The target was a META domain-containing protein from Cellulomonas, possibly just one domain of it, and the binder was a nanobody (VHH), numbered here sequentially along the chain. All structures and binding effects described below came from computation rather than measurement.

Target sequence: MSGLAGTWTVVRIGTAATAEGAQGRPSLTFEGDGQVFGYGGVNRLRGTWTLDVDRLAFGPVVATRMAGPDDVTATETALLALLARPARLTLQGGPDHAVLHGVDGTEAELVREVGA

Starting nanobody: QVQLQESGGGLVAAGGSLRLSCAASGNLSSLPLVGWYRQAPGKERELVASILSDGDTDYADSVKGRFTISRDNAKNTVYLAMASLKPEDTAVYYCAATNGSIIVFPPEDEDDFDYWGQGTQVTVSS

Here is the predicted structure of the unmutated complex.
């Protein structure tokens, strides 16, 4: 059973809380078939994912080409930089909190979305 | 360090068909975006078709319904099948690709591509 499947809000990248875009905060949805979809704060994202033990890797991430406010764009840029390389995934005390540890030490905190 | 080589250009009568090939020197599966550009005499180079590694495609309005881009990763080749050709399709056709980890799709300009072929001439006679 994949503990990662489902939709997660990206609540922090590094030391900064993520900015809220027009459609909310950044999010990633991991499908059981290896597809991932998301919202970076400005653009919609899609790609593939694999998890080998705790090594989470993405295929090339495809984004739409919309422009947005500077703070939301900075958040999205930081998220995309993290997704561009494999990361180590850890769960934080339960199945609804996760941290992605980038190869450069940058962390992203993910909180599972439950309910509508 | 990817090299792209186009082939399949030539002279064809209006209404005819051609299939262009773009052979990649590296592993095509590592090229998430490939596109075909063309440049007619006296005009700016324009994107005609593009294809993602997942098979999603985009076309310029001027070629929709007539051109089909496809990829065959086993042969390290991307194709442009051109049908119902018109004299205004006369141009040098270029293959372009990028191996970036982040891809903006559909592509908008030449800066979205890192690698370019040398081009193949297509001439459509009236």
């Amino acid at each position: 059973m994949s503990g990662l499947a489902g939709t997660w809000t990206v609540v922090r990248i590094g030391t900064a809380a993520t900015a809220e875009g027009a459609q909310g905060r950044p999010s990633l949805t991991f499908e059981g078939d290896g597809q991932v979809f998301g919202y970076g704060g400005v653009n919609r994202l899609r790609g593939t994912w694999t998890l080998d033990v705790d090594r989470l890797a993405f295929g090339p991430v495809v984004a739409t080409r919309m422009a947005g406010p500077d703070d939301v764009t900075a958040t999205e840029t930081a998220l995309l930089a993290l997704l561009a390389r494999p990361a180590r995934l850890t769960l934080q005390g339960g199945p609804d909190h996760a941290v992605l540890h980038g190869v450069d030490g940058t962390e992203a905190e993910l909180v599972r979305e439950v309910g509508a | 360090q990817v090299q792209l080589q186009e082939s399949g250009g030539g002279l064809v009568a209006a209404g005819g068909s051609l299939r262009l090939s773009c052979a990649a020197s590296g592993n095509l599966s590592s090229l998430p975006l490939v596109g075909w550009y063309r440049q007619a005499p006296g005009k700016e180079r324009e994107l005609v078709a593009s294809i993602l590694s997942d098979g999603d495609t985009d076309y310029a309005d001027s070629v929709k319904g007539r051109f089909t881009i496809s990829r065959d990763n086993a042969k390290n080749t991307v194709y442009l099948a051109m049908a119902s050709l018109k004299p205004e399709d006369t141009a040098v056709y270029y293959c372009a690709a990028t191996n970036g980890s982040i891809i903006v799709f559909p592509p908008e300009d030449e800066d979205d591509f890192d690698y370019w072929g040398q081009g193949t001439q297509v001439t459509v006679s009236s």

The site centered on target residues Gly59 to Arg65, a stretch with a short strand at Val61, Val62 and Ala63. Nearby lay Arg46, also in a strand, and the helical residues Leu80 and Ala84. The nanobody's CDR3 ran alongside that stretch, making backbone hydrogen bonds to it, while CDR2 reached Arg46 and Val62 and CDR1 rested on Pro60. Each mutant was built on, and compared with, the baseline, meaning the best design up to that point.

## Mutant 1: P32I+G100H

P32I+G100H was worth a look, because it was predicted to impair binding. In CDR1, Ile32 leaned on the target's Pro60 as the proline had, and in CDR3, His100 only grazed it, like the glycine. The differences lay further along: the binder's Ser101 gained a hydrogen bond to the Ala84 backbone and Ile102 reached Val61, but Ile103 came off Val62. This mixed exchange did not clearly explain the loss, and the starting design remained the baseline.

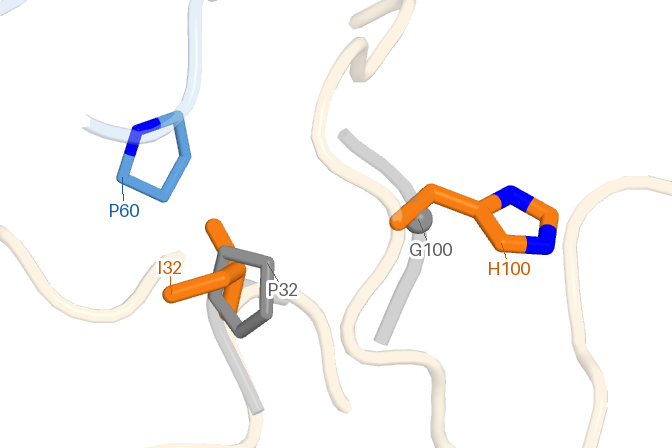
P32I+G100H at the target's Pro60, with old side chains in gray, new ones in orange and target residues in blue. Each close-up shows one of several predicted models, with close polar atoms joined by dashes; a bond that most other predictions lack is treated as absent in the text.

## Mutant 2: I102V+V104D

With I102V+V104D included, the nanobody was expected to fall far short of the baseline. In CDR3, Ile102 had packed against the target's Leu80 and Val104 against Arg65, but the mutant could not be placed with confidence. An aspartate near an arginine looks attractive on paper, yet it is a poor strand former, and valine has less reach than isoleucine. Either could have been responsible, and both were dropped.

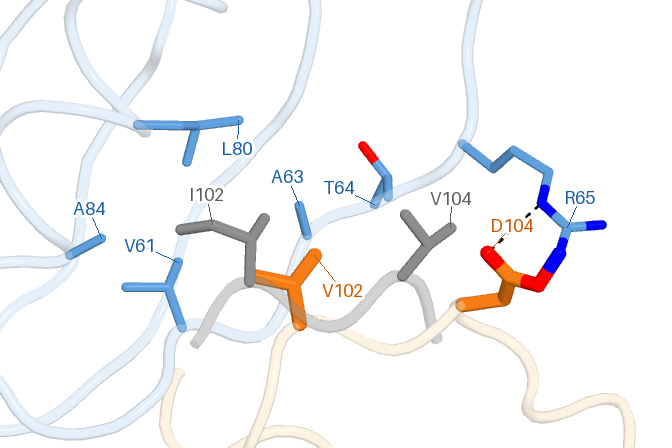
I102V+V104D beside target residues including Val61, Arg65, Leu80 and Ala84.

## Mutant 3: I102P

For I102P, the predicted consequence was a large loss of binding. Pro102 still touched the target's Leu80 and added Ala63, and the binder's Asp109 found a salt bridge to Arg65. However, the neighboring Ser101 lost its backbone hydrogen bond to Val61. Proline constrains the residue before it, so it probably distorted the strand pairing at a cost the new contacts could not repay. Ile102 stayed.

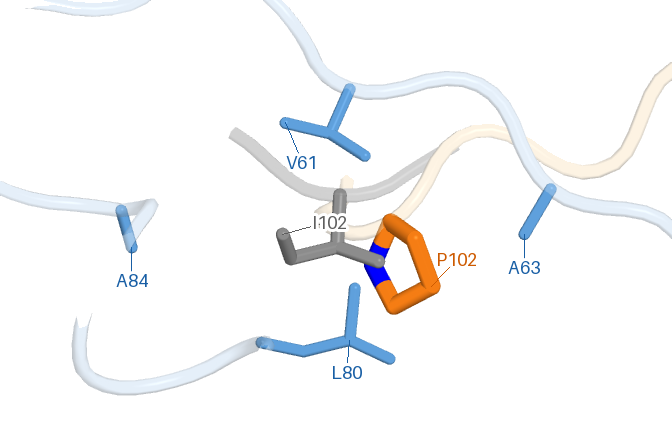
I102P among the target's Val61, Ala63, Leu80 and Ala84.

## Mutant 4: L52P+G100Y

Modelling estimated that L52P+G100Y greatly diminished binding, and it gave no reliable pose. Leu52 in CDR2 had covered the target's Val62, whereas Gly100 had hardly met Pro60. Proline may have removed that hydrophobic cover or bent CDR2, and tyrosine may have been too bulky for the loop. Neither was kept.

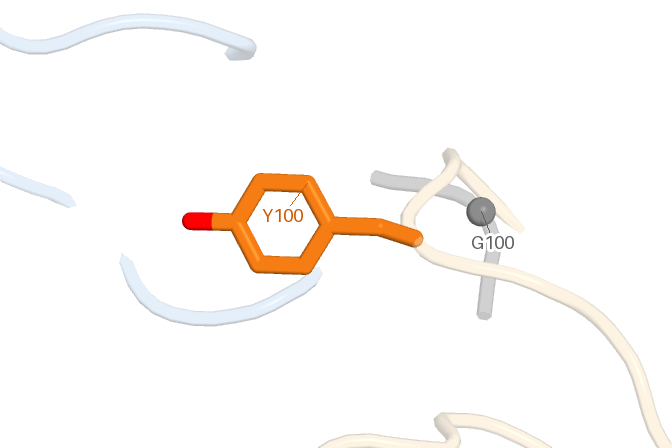
G100Y, with the mutant laid onto the earlier design's pose and no target residue close enough to draw.

## Mutant 5: T57I+S101L

Introducing T57I+S101L lowered predicted binding. Position 57 in CDR2 made no consistent contact with the target as either residue. Leu101 preserved the backbone hydrogen bond to Val61 but lost the serine's packing on Ala84, suggesting that a larger side chain fitted poorly against the helix. An indirect effect of Ile57 could not be excluded, and the baseline stood.

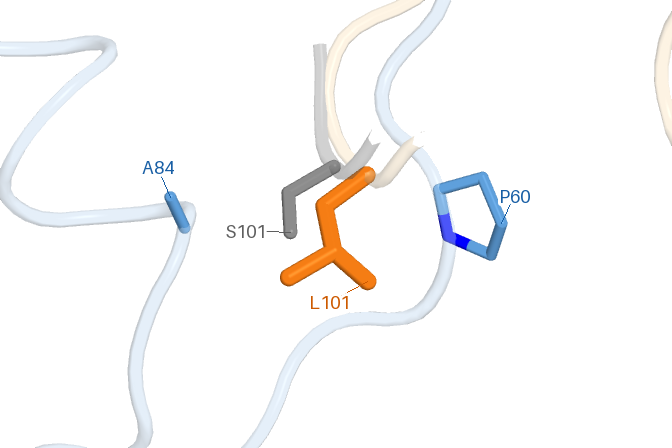
S101L near the target's Pro60 and Ala84.

## Mutant 6: S101E+I102S

S101E+I102S deserved a look, because it was computed to impair binding severely. The original residues had engaged the target's Val61, Ala84 and Leu80, and no trustworthy arrangement emerged without them. Placing a charge and a small polar group against this nonpolar patch would plausibly sacrifice hydrophobic packing, though their separate effects were unknown. The pair was discarded.

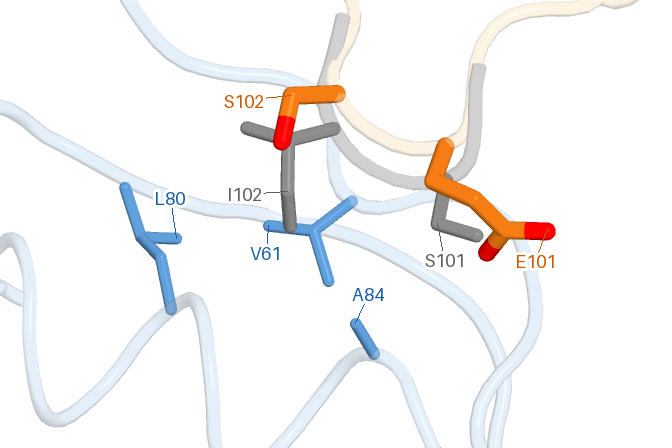
S101E+I102S facing the target's Val61, Leu80 and Ala84.

## Mutant 7: D56E

Carrying D56E, the nanobody was predicted to track the baseline closely. Glu56 in CDR2 formed a salt bridge with the target's Arg46, just as the aspartate had. The flexible arginine could presumably accommodate the extra methylene, so either acid served. With nothing gained, Asp56 was retained.

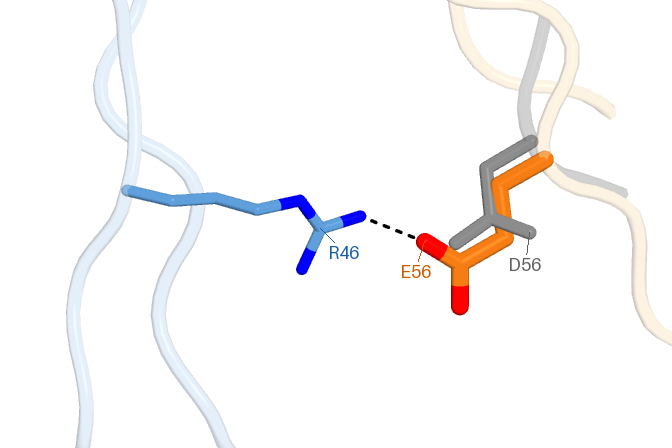
D56E next to the target's Arg46.

## Mutant 8: S101P+I102Y

S101P+I102Y came with a large predicted loss in complex formation. Ser101 had paired with the target's Val61 and touched Ala84, and Ile102 had lain against Leu80, but the mutant's position was too uncertain to read contacts from. A tyrosine ring might not fit where isoleucine had, although this pairing could not separate its effect from the proline's. The baseline was unchanged.

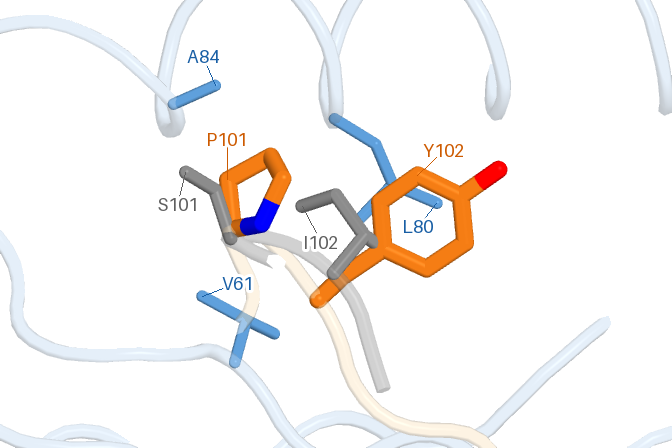
S101P+I102Y with the target's Val61, Leu80 and Ala84.

## Mutant 9: I103V+E108S

The model estimated that I103V+E108S left binding about the same. Val103 kept the backbone hydrogen bonds to the target's Val61 and Ala63 but no longer packed on Val62. Further along CDR3, Ser108 replaced the glutamate's packing and salt bridge at Arg65 with a hydrogen bond, while Ser101 gained one to the Ala84 backbone. Valine, β-branched like isoleucine, probably sustained the strand, and the salt bridge appeared dispensable. Neither substitution was adopted.

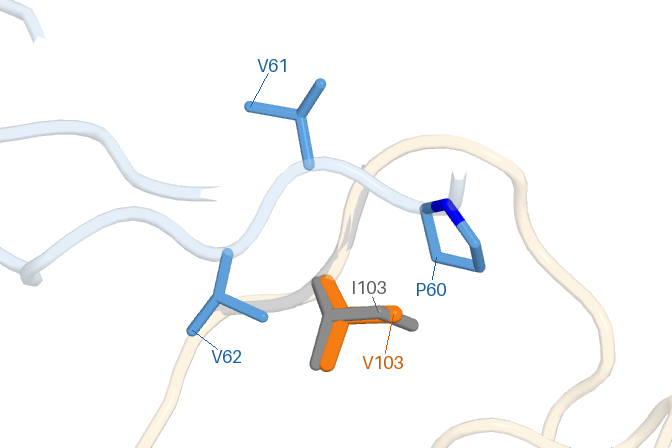
I103V alongside the target's Pro60, Val61 and Val62.

## Mutant 10: D54R+I103L

Introducing D54R+I103L sharply lowered expected binding and left no convincing pose. Asp54 in CDR2 had formed a salt bridge with the target's Arg46, so an arginine there could have turned attraction into repulsion. Leucine also lacks the β-branching that may have helped Ile103 hold its backbone against Val61 and Ala63. Both explanations were plausible, and the pair was set aside.

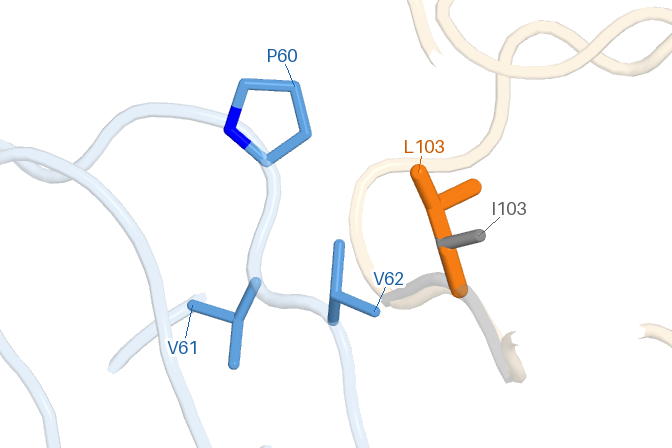
I103L against the target's Pro60, Val61 and Val62.

## Mutant 11: I102M+F105R

I102M+F105R merited a look, because it was modelled as greatly impairing binding. Ile102 had packed on the target's Leu80 and Phe105 had bonded to Ala63 through the backbone, but no dependable complex was found for the mutant. Flexible methionine may have supported the strand less well, and Arg105 would have brought positive charge toward the target's Arg46. Neither went forward.

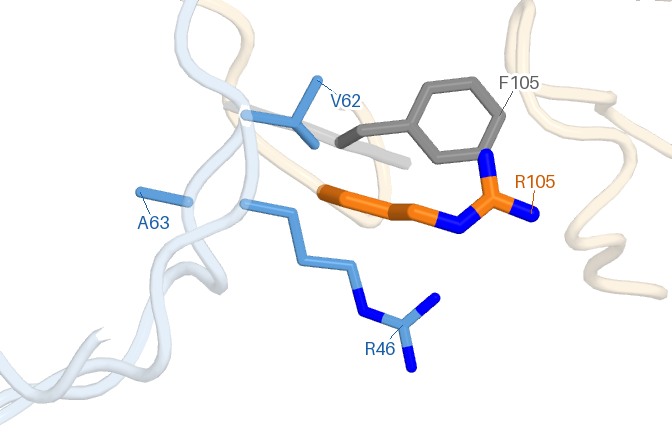
F105R near the target's Arg46, Val62 and Ala63.

## Mutant 12: G100A+E108R

With G100A+E108R in place, the nanobody was predicted to outbind the baseline. Ala100 only brushed the target's Pro60, as the glycine had. Arg108 still packed against Arg65, but a salt bridge gave way to neighboring like charges, so the contacts did not explain the gain. Alanine might have stiffened the loop, and arginines can stack despite their charge, but neither substitution was tested alone. The pair entered the baseline.

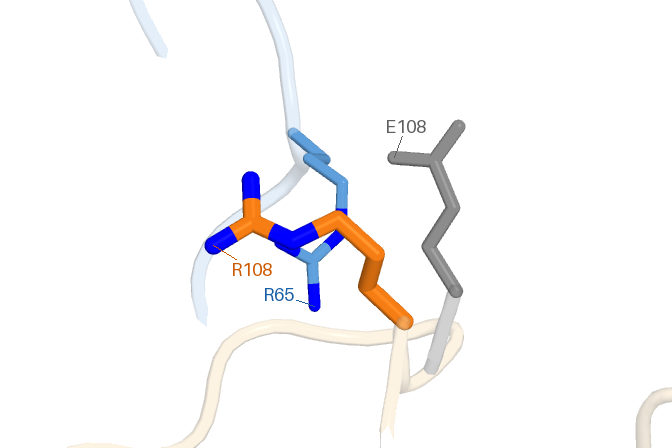
E108R beside the target's Arg65.

## Mutant 13: F105W

For F105W, the computed consequence was a gain in binding. Trp105 preserved the backbone hydrogen bond to the target's Ala63 and added packing on Val62, which the phenylalanine had not made. The larger indole probably covered more of this hydrophobic side chain without disturbing the strand pairing. This substitution, isolated here, was carried forward.

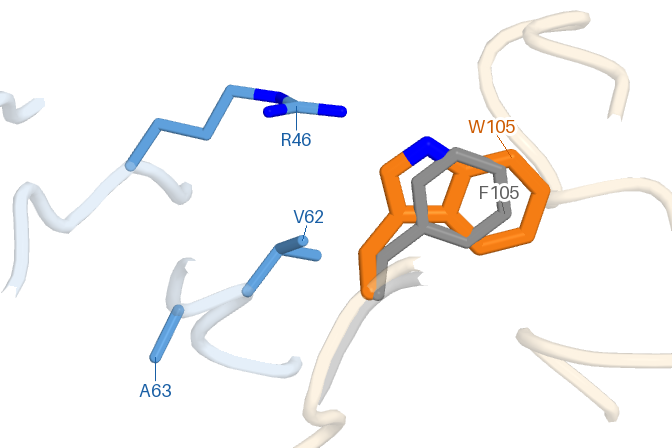
F105W with the target's Arg46, Val62 and Ala63.

## Mutant 14: S101P+V104M

Modelling estimated that S101P+V104M boosted binding. Pro101 gave up a hydrogen bond to the target's Ala84 backbone that the serine had by then acquired, but it still packed on Ala84 and bonded to the Val61 backbone, which proline can do through its carbonyl. Met104 kept the packing on Arg65 and added a backbone hydrogen bond to it.

A more rigid loop or the closer engagement of Arg65 could have accounted for the gain, and both substitutions joined the baseline. In hindsight, tyrosine was the likelier problem in S101P+I102Y, though the background differed.

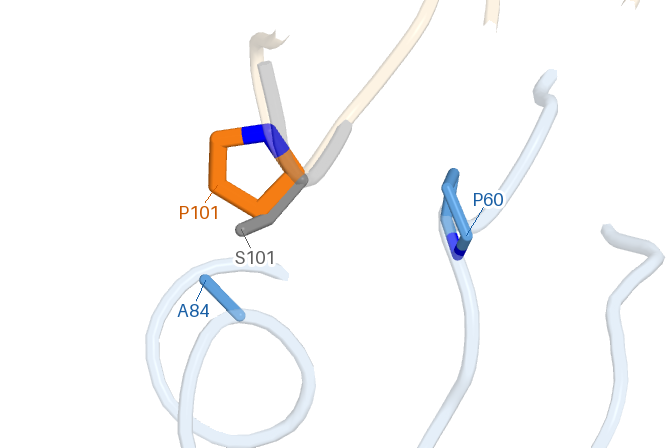
S101P near the target's Pro60 and Ala84.

## Mutant 15: P101G

Introducing P101G reduced predicted binding. Gly101 maintained the backbone hydrogen bond to the target's Val61 but had no side chain to rest on Ala84. That lost packing, perhaps together with a looser backbone, was the likely cause, and Pro101 stayed.

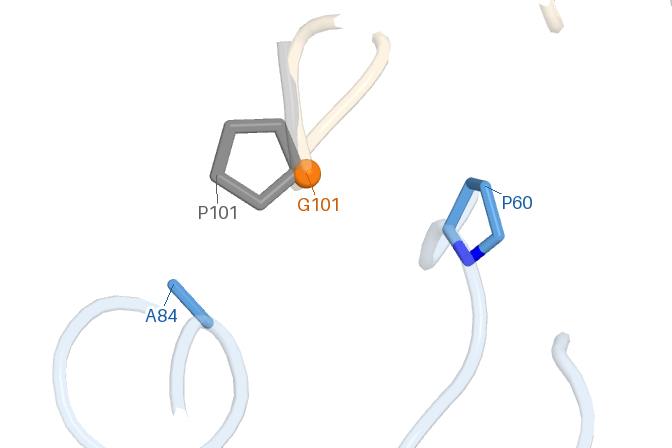
P101G at the target's Pro60 and Ala84.

## The resulting design

The best design was mutant 14, which differed from the start by G100A+S101P+V104M+F105W+E108R. It was predicted to bind far better than the starting nanobody, with a confidently modelled interface. In it, the binder's Ile102 packed against Val61 and Ala84 as well as Leu80, and Asp112 formed a salt bridge with Arg65.

Final nanobody: QVQLQESGGGLVAAGGSLRLSCAASGNLSSLPLVGWYRQAPGKERELVASILSDGDTDYADSVKGRFTISRDNAKNTVYLAMASLKPEDTAVYYCAATNAPIIMWPPRDEDDFDYWGQGTQVTVSS

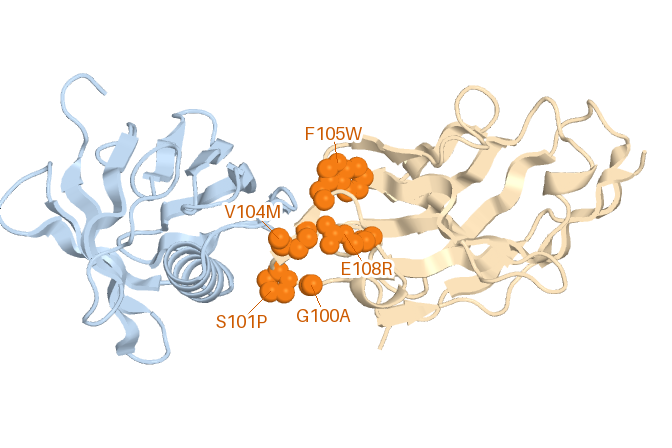
The whole final complex, with the target in pale blue, the binder in pale orange and side chains that differ from the start as orange spheres.

## What this target wanted

The predictions favored a CDR3 whose backbone paired with the target's Val61 and Ala63 through binder positions 101, 103 and 105. They preferred a compact side chain at 101 to meet Ala84, with proline beating glycine, and isoleucine at 102 against Leu80. Position 103 suited a β-branched residue, and tryptophan at 105 joined Leu52 and Ile103 around Val62. Acids at 54 and 56 matched Arg46, with either length acceptable at 56. Arg65 accepted methionine at 104 and did not need an acid at 108.

The clearest things to avoid were proline at 102 and glycine at 101. Every other replacement of Ile102 also accompanied a large predicted loss, though always with a second substitution. On similarly paired evidence, the predictions disfavored bulky residues at 100 and 101, proline at 52, aspartate at 104, and arginine at 54 or 105, near the target's Arg46.